# Designing a minibinder against a type III restriction endonuclease

The target is subunit R of a bacterial type III restriction endonuclease.

Target sequence: MEFARFLENCDDVASYAKNYLAVHFKLDYVTSNGDISNYYPGFLVKLSAKRIVIVETKGQEDLDVPLKMERLRQWCEDINRVQADVEYDFVYVDEESFEKYKPASFRQLIDGFREYKEKIYT

Starting binder sequence: SRRAREQFEALKEIPTDSPQAIAGLAFALLQTPAFQADKETQKELFSYLEEKYKDDEDVQDYVKFLKLDL

Predicted complex (target, then binder):
């Protein structure tokens, strides 16, 4: 995975885990058809002892992406409400924009990729 | 510790219809310094998930995975 190589080269990343291989973190969401399904966010990225960013990467169109990202946004809100020791945030990274933008650090990635940060109503 | 206990009690009060979301919150709590320092509260969290979601195979598999990493 090209994204893992990017993370290895980021000086502002303390560590990371590819979710499926090292951690089986999974979220349920309601599909556009009303069914319950799940997905595994791609990476858990530790920036410091007190800050973790969950990264979802996508290389192709997925009509469920907005639904998945709203569930992840809510999950981050919930965990940050339950405790204050570790701040959780997320970022959605589409491969086309990533290859075009070519961020040089994880900070640049976060600042440049702002999709789905706002709550979705109705 | 008291902090880990408080976080565990707050997790139990999250209103959600998703057992997987609760299991993910538990994963996140296990990463905090307070939980890492409090093995007793860790065991209680695992027991809670095991009992409450005993009929959810995905949650049970996830709890087994988390125990192996600790």
């Amino acid at each position: 995975m090209e994204f893992a190589r990017f993370l290895e080269n980021c000086d502002d990343v303390a560590s990371y885990a590819k979710n499926y291989l090292a951690v089986h973190f999974k979220l349920d969401y309601v599909t556009s058809n009303g069914d319950i399904s799940n997905y595994y966010p791609g990476f858990l990225v530790k920036l410091s002892a007190k800050r973790i960013v969950i990264v979802e990467t996508k290389g192709q169109e997925d009509l469920d992406v907005p639904l998945k990202m709203e569930r992840l946004r809510q999950w981050c809100e919930d965990i940050n409400r339950v405790q204050a020791d570790v701040e959780y945030d997320f970022v959605y990274v589409d491969e086309e924009s990533f290859e075009k933008y070519k961020p040089a650090s994880f900070r640049q990635l976060i600042d440049g990729f702002r999709e789905y940060k706002e709550k979705i109503y109705t | 510790s008291r902090r880990a206990r408080e976080q565990f009690e707050a997790l139990k009060e999250i209103p959600t219809d998703s057992p997987q979301a609760i299991a993910g919150l538990a994963f996140a709590l296990l990463q905090t310094p307070a939980f890492q320092a409090d093995k007793e509260t860790q065991k209680e969290l695992f027991s809670y998930l095991e009992e409450k979601y005993k009929d959810d195979e995905d949650v049970q598999d996830y709890v087994k995975f988390l125990k192996l990493d600790l």

Every structure and every statement about binding here comes from computation, with no experimental measurement behind it.

## The target's helical face and its borders

The first candidate, A28->I, is a poorer predicted binder than the starting design. A28, in the binder's helix 2, nestles against target W75, I79 and Y88. With isoleucine there, the binder cannot be placed reliably, so there are no new contacts to inspect. The site is hydrophobic, but it probably lacks room for a branched side chain. The starting design remains the parent sequence.

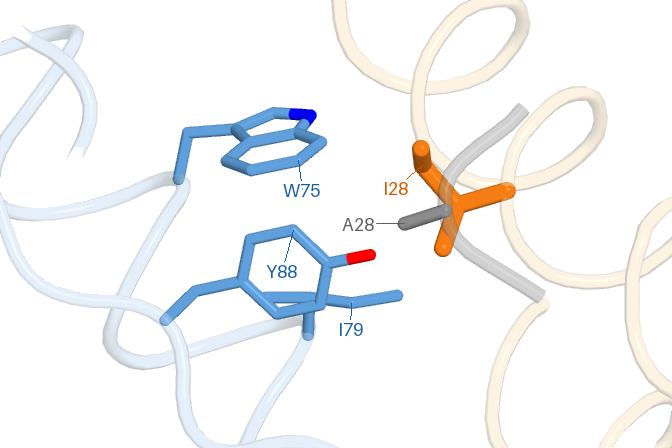
A28->I beside target W75, I79 and Y88, with the old side chain in gray, the new one in orange and target residues in blue. Dashes in these pictures mark polar contacts in a single prediction; some don't hold up in repeat predictions, and the text doesn't count them.

Q7->Y + A10->K, both in binder helix 1, is predicted to strengthen binding greatly. Q7 touches only target Q83, whereas tyrosine lies across V82, Q83 and D85 and hydrogen bonds to D85 and the A84 backbone. Lysine keeps alanine's contact with target V82. Elsewhere, binder P33 reaches target D85, while binder D17 loses its salt bridge to target R71 and binder F65 leaves target V23.

The tyrosine's wider footprint is a plausible explanation, but neither mutation is tested alone. Both enter the parent sequence.

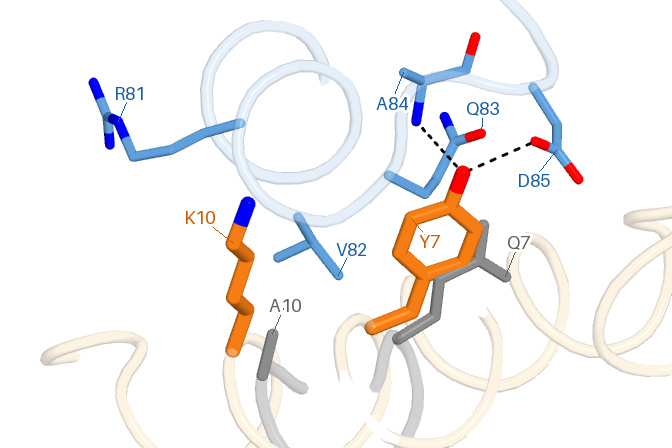
Q7->Y + A10->K along the target stretch from R81 to D85.

Next, T16->D gives a better predicted binder and is carried forward too. Neither threonine nor aspartate at this binder loop position makes a lasting contact with the target. Binder F65 regains its packing on target V23, but the contacts do not explain how the mutation helps.

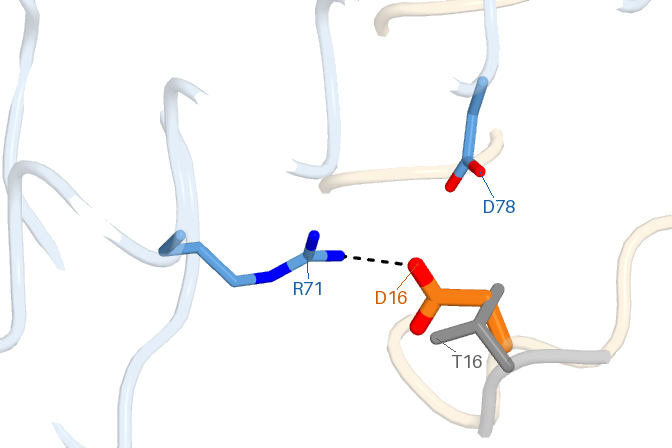
T16->D shown with target R71 and D78.

With L25->R + A28->I, binding is predicted to weaken sharply. In the parent sequence, these helix 2 residues together cover target W75, D78, I79 and Y88; the candidate has no dependable bound arrangement. Isoleucine at 28 is already unfavorable alone, and a charge in place of leucine may add to the cost. Neither mutation is kept.

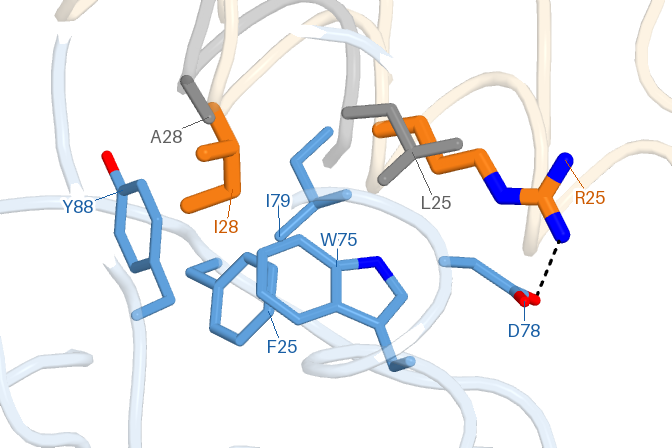
L25->R + A28->I with target F25, W75, D78, I79 and Y88.

## Around target D28 and D78

Q20->N, in binder helix 2, is predicted to strengthen binding. Both amides rest against target K26 and D28, but the asparagine also hydrogen bonds with D28, through backbone as well as side chain. Being one methylene shorter, it seems to fit the spacing to this target strand better. N20 joins the parent sequence.

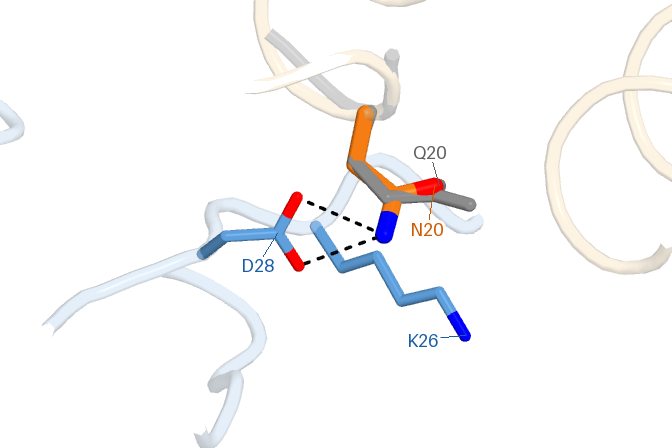
Q20->N next to target K26 and D28.

The binder loop mutation I14->T leaves predicted binding about the same. Isoleucine leans on target D78 and V82, which the smaller, more polar threonine only grazes. That suggests this packing contributes little, and shows why a visible contact need not be an important one. The parent sequence keeps I14.

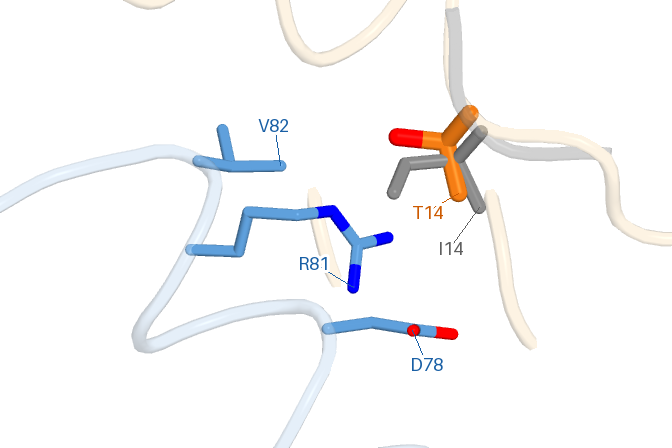
I14->T near target D78, R81 and V82.

## The target's V23 patch and D85 loop

F65->L, in binder helix 5, makes a poorer predicted binder and is set aside. Phenylalanine sits against target V23, while leucine contacts H24 instead, and binder Y62 loses its hydrogen bond to the target V23 backbone. Hydrophobicity alone appears insufficient here: the ring may supply the reach and shape that keep the neighboring contacts aligned.

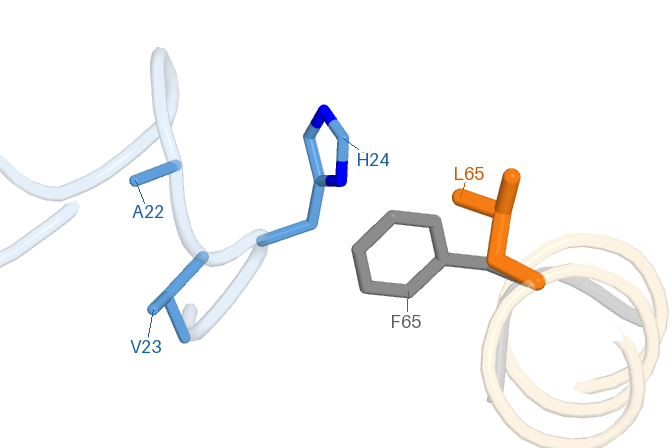
F65->L alongside target A22, V23 and H24.

P33->A is predicted to weaken binding severely, so the proline stays. P33, in binder helix 3, rests on target D85, and the alanine candidate yields no trustworthy placement on the target. Proline restricts the backbone, so its value may lie in shaping this part of the binder as well as in the contact itself.

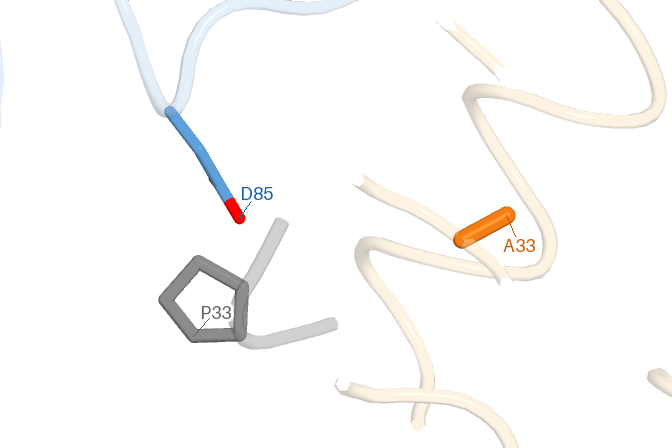
P33->A laid onto the parent sequence's pose, with target D85 drawn.

The candidate carrying F27->L is a far poorer predicted binder and is dropped. From binder helix 2, F27 presses against target V23, which leucine scarcely reaches. Binder Y62 and F65 also lose their respective hydrogen bond and packing with that valine. The three aromatic residues seem to work as a cluster, in which shrinking one unsettles the others.

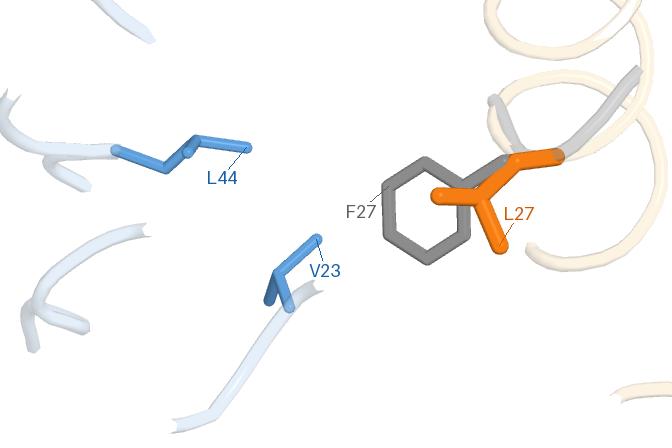
F27->L with target V23 and L44.

## Along binder helices 1 and 2

For L25->R + A28->S, the prediction is much weaker binding, and the parent sequence stands. Arginine still lies against target W75, D78 and I79. Serine keeps target I79 and Y88 and adds a hydrogen bond to Y88, but loses W75.

Most contacts survive, so the likely problem is their chemistry. Burying polar groups against a largely hydrophobic surface strips them of water, a cost that a new hydrogen bond may not repay. Each mutation's share is unknown.

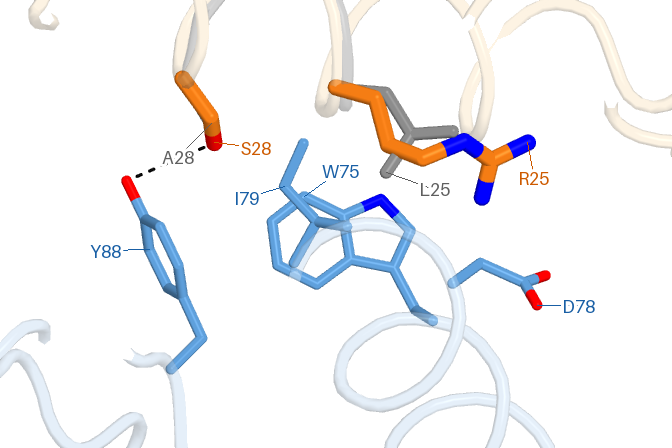
L25->R + A28->S facing target W75, D78, I79 and Y88.

Y7->Q + K10->A, which restores the original helix 1, is predicted to weaken binding. Glutamine retains only the contact with target Q83, giving up tyrosine's broader packing and hydrogen bonds, while alanine still touches target V82. Binder A34 also loses its backbone hydrogen bond to target D85. This supports keeping Y7 and K10, again without separating their effects.

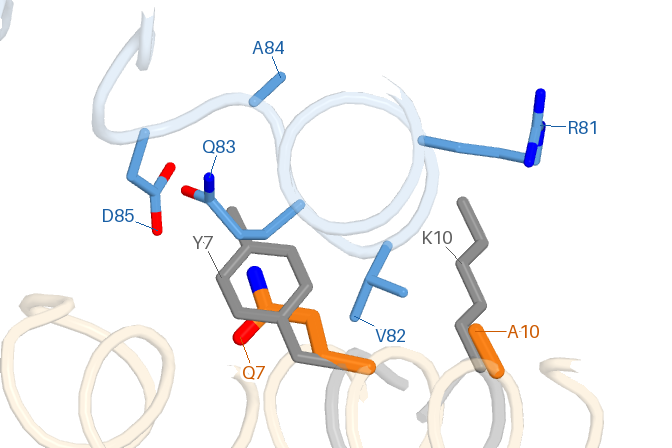
Y7->Q + K10->A beside target R81 through D85.

A21->G makes no appreciable difference to predicted binding. This helix 2 position hydrogen bonds to target W75 through its backbone, which glycine can do just as alanine does. The methyl group therefore looks dispensable, but with nothing gained, A21 remains in the parent sequence.

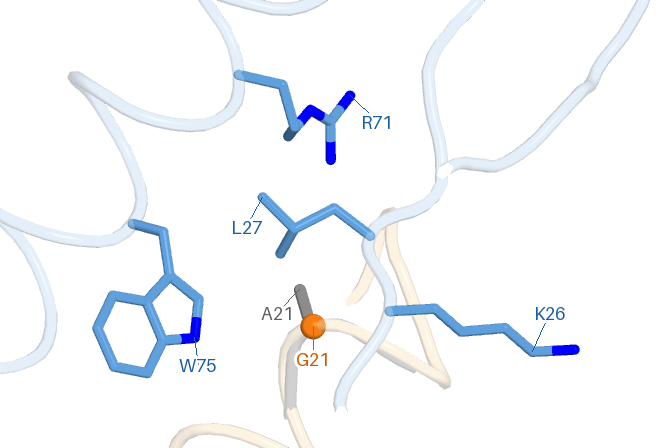
A21->G among target K26, L27, R71 and W75.

Y7->F + D58->Y comes out roughly level with the parent sequence in predicted binding and is not adopted. Phenylalanine stays on target Q83 and D85, but loses the V82 contact and, lacking a hydroxyl, the hydrogen bonds. In binder helix 5, Y58 still touches target K26 but exchanges the salt bridge for a hydrogen bond to the target H24 backbone. Binder F27 additionally reaches target L44. Either the lost interactions matter little or the gains offset them.

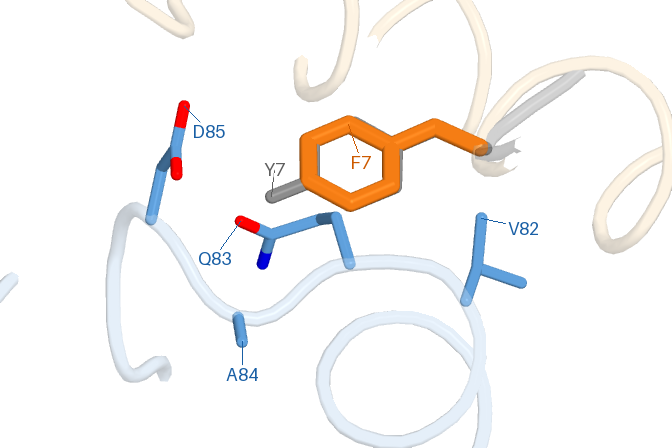
Y7->F with target V82, Q83, A84 and D85.

## The target stretch from A22 to D28

Y62->V, in binder helix 5, is a poorer predicted binder, so Y62 is retained. Tyrosine lies against target H24 and hydrogen bonds to the V23 backbone. Valine, short and without a hydroxyl, hardly meets H24, and binder F65 slips off target V23. The salt bridge between binder D17 and target R71 returns, evidently without making up the difference.

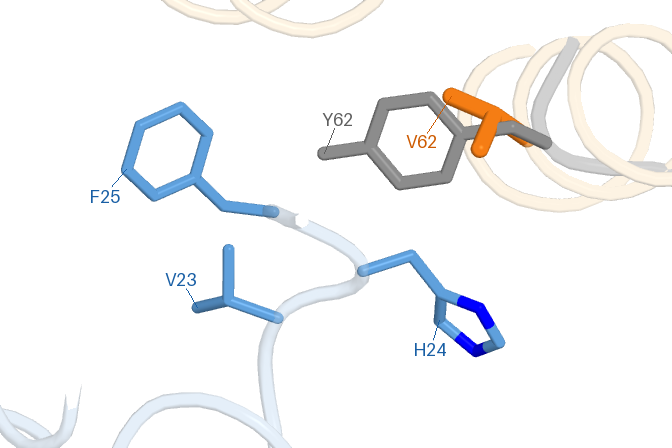
Y62->V next to target V23, H24 and F25.

Combining N20->D + Y62->D is predicted to weaken binding by a wide margin. D20 keeps the packing and backbone hydrogen bond with target D28, but brings negative charges together. D62 touches and hydrogen bonds to target H24, without tyrosine's bond to V23.

The disturbance spreads: binder A21, F27 and A28 lose contacts with target W75, V23 and Y88, respectively, although binder P19 and L29 gain target I36 and I79. Charge repulsion and the missing ring could both contribute, and the pair is discarded.

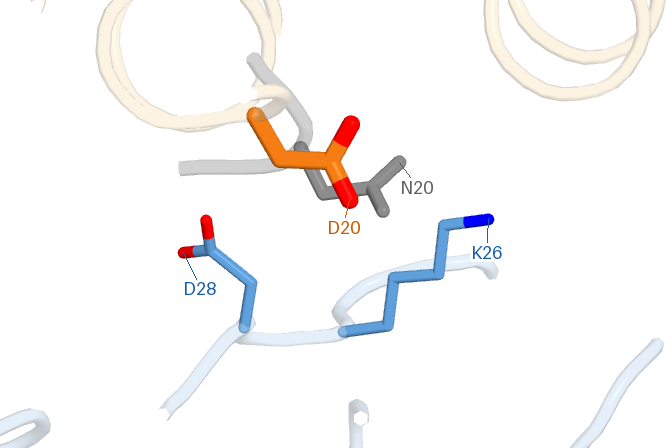
N20->D beside target K26 and D28.

R3->G + F27->K yields a poorer predicted binder and is not carried forward. Glycine removes the salt bridge from binder helix 1 to target D85. Lysine hydrogen bonds to the target V23 backbone in place of phenylalanine's packing, while binder Y62 and F65 lose their hold on V23 and binder D58 stops packing against target K26. The resemblance to F27->L points toward the aromatic cluster, though the lost salt bridge may matter too.

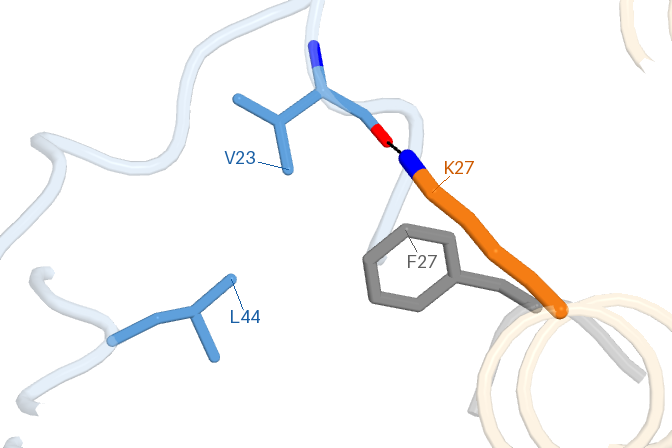
F27->K shown with target V23 and L44.

F65->V is predicted to weaken binding, leaving the parent sequence unchanged. Valine gives up the ring's contact with target V23 and merely brushes A22. As with leucine, a smaller aliphatic side chain seems unable to span the gap from binder helix 5 to that target valine.

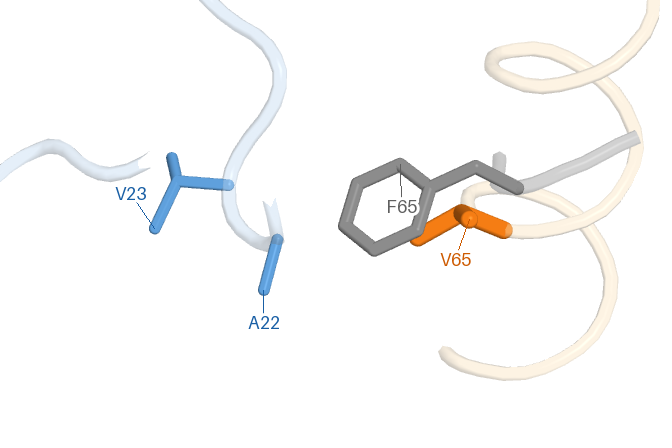
F65->V near target A22 and V23.

N20->E is a much poorer predicted binder and is not kept. Glutamate still lies against target K26 and D28, but loses asparagine's hydrogen bonds and puts its charge near the D28 carboxylate. Also gone are the hydrogen bonds from binder A21 and Y62 to target W75 and V23, and binder D58's packing on target K26. This single mutation supports the inference that an acid at position 20 is repelled, although the extra length may also count.

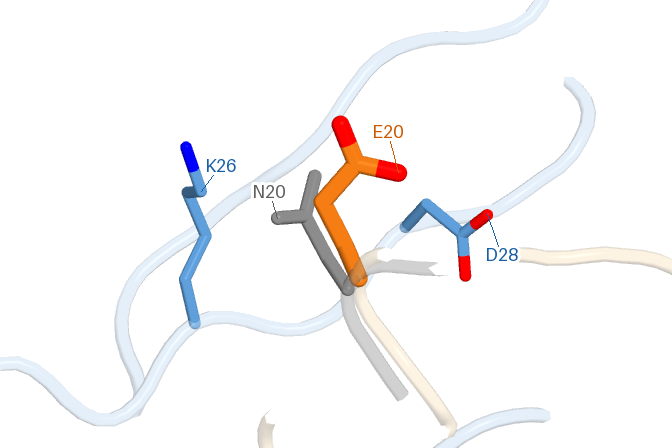
N20->E with target K26 and D28.

## The interface as a whole

The best design carries Q7->Y + A10->K + T16->D + Q20->N. It is a far better predicted binder than the starting design, and its interface is modelled with confidence.

Final binder sequence: SRRAREYFEKLKEIPDDSPNAIAGLAFALLQTPAFQADKETQKELFSYLEEKYKDDEDVQDYVKFLKLDL

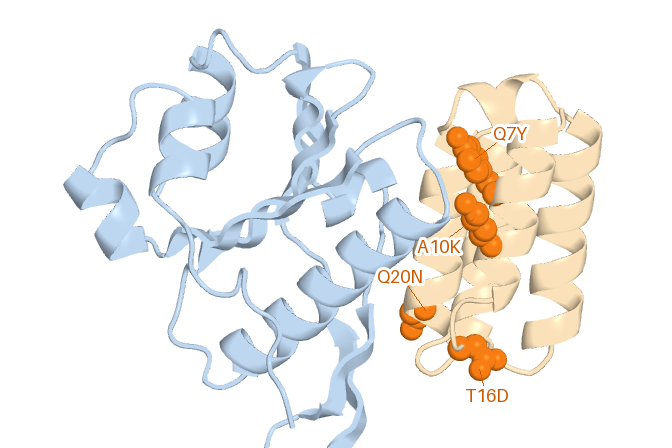
The whole final complex, with the target in pale blue, the binder in pale orange and side chains that differ from the start as orange spheres.

Against target W75, I79 and Y88, the predictions favor a close nonpolar fit, with leucine at binder position 25 and a small alanine at 28. Around target V23 and H24, they favor aromatic rings at binder positions 27, 62 and 65, with tyrosine at 62 supplying a backbone-directed hydrogen bond. Opposite target D28, they favor a short, neutral amide, asparagine, at binder position 20.

Along target V82 to D85, the preferred arrangement is binder Y7 paired with K10, plus proline at 33. Aspartate at binder position 16 also helps predicted binding, for reasons the contacts leave open, while positions 14 and 21 tolerate the smaller residues tried.

On the binder, the predictions argue against extra bulk at 28, polar replacements for the 25 and 28 pair, an acid at 20, loss of P33, and smaller aliphatic side chains in place of the rings around target V23.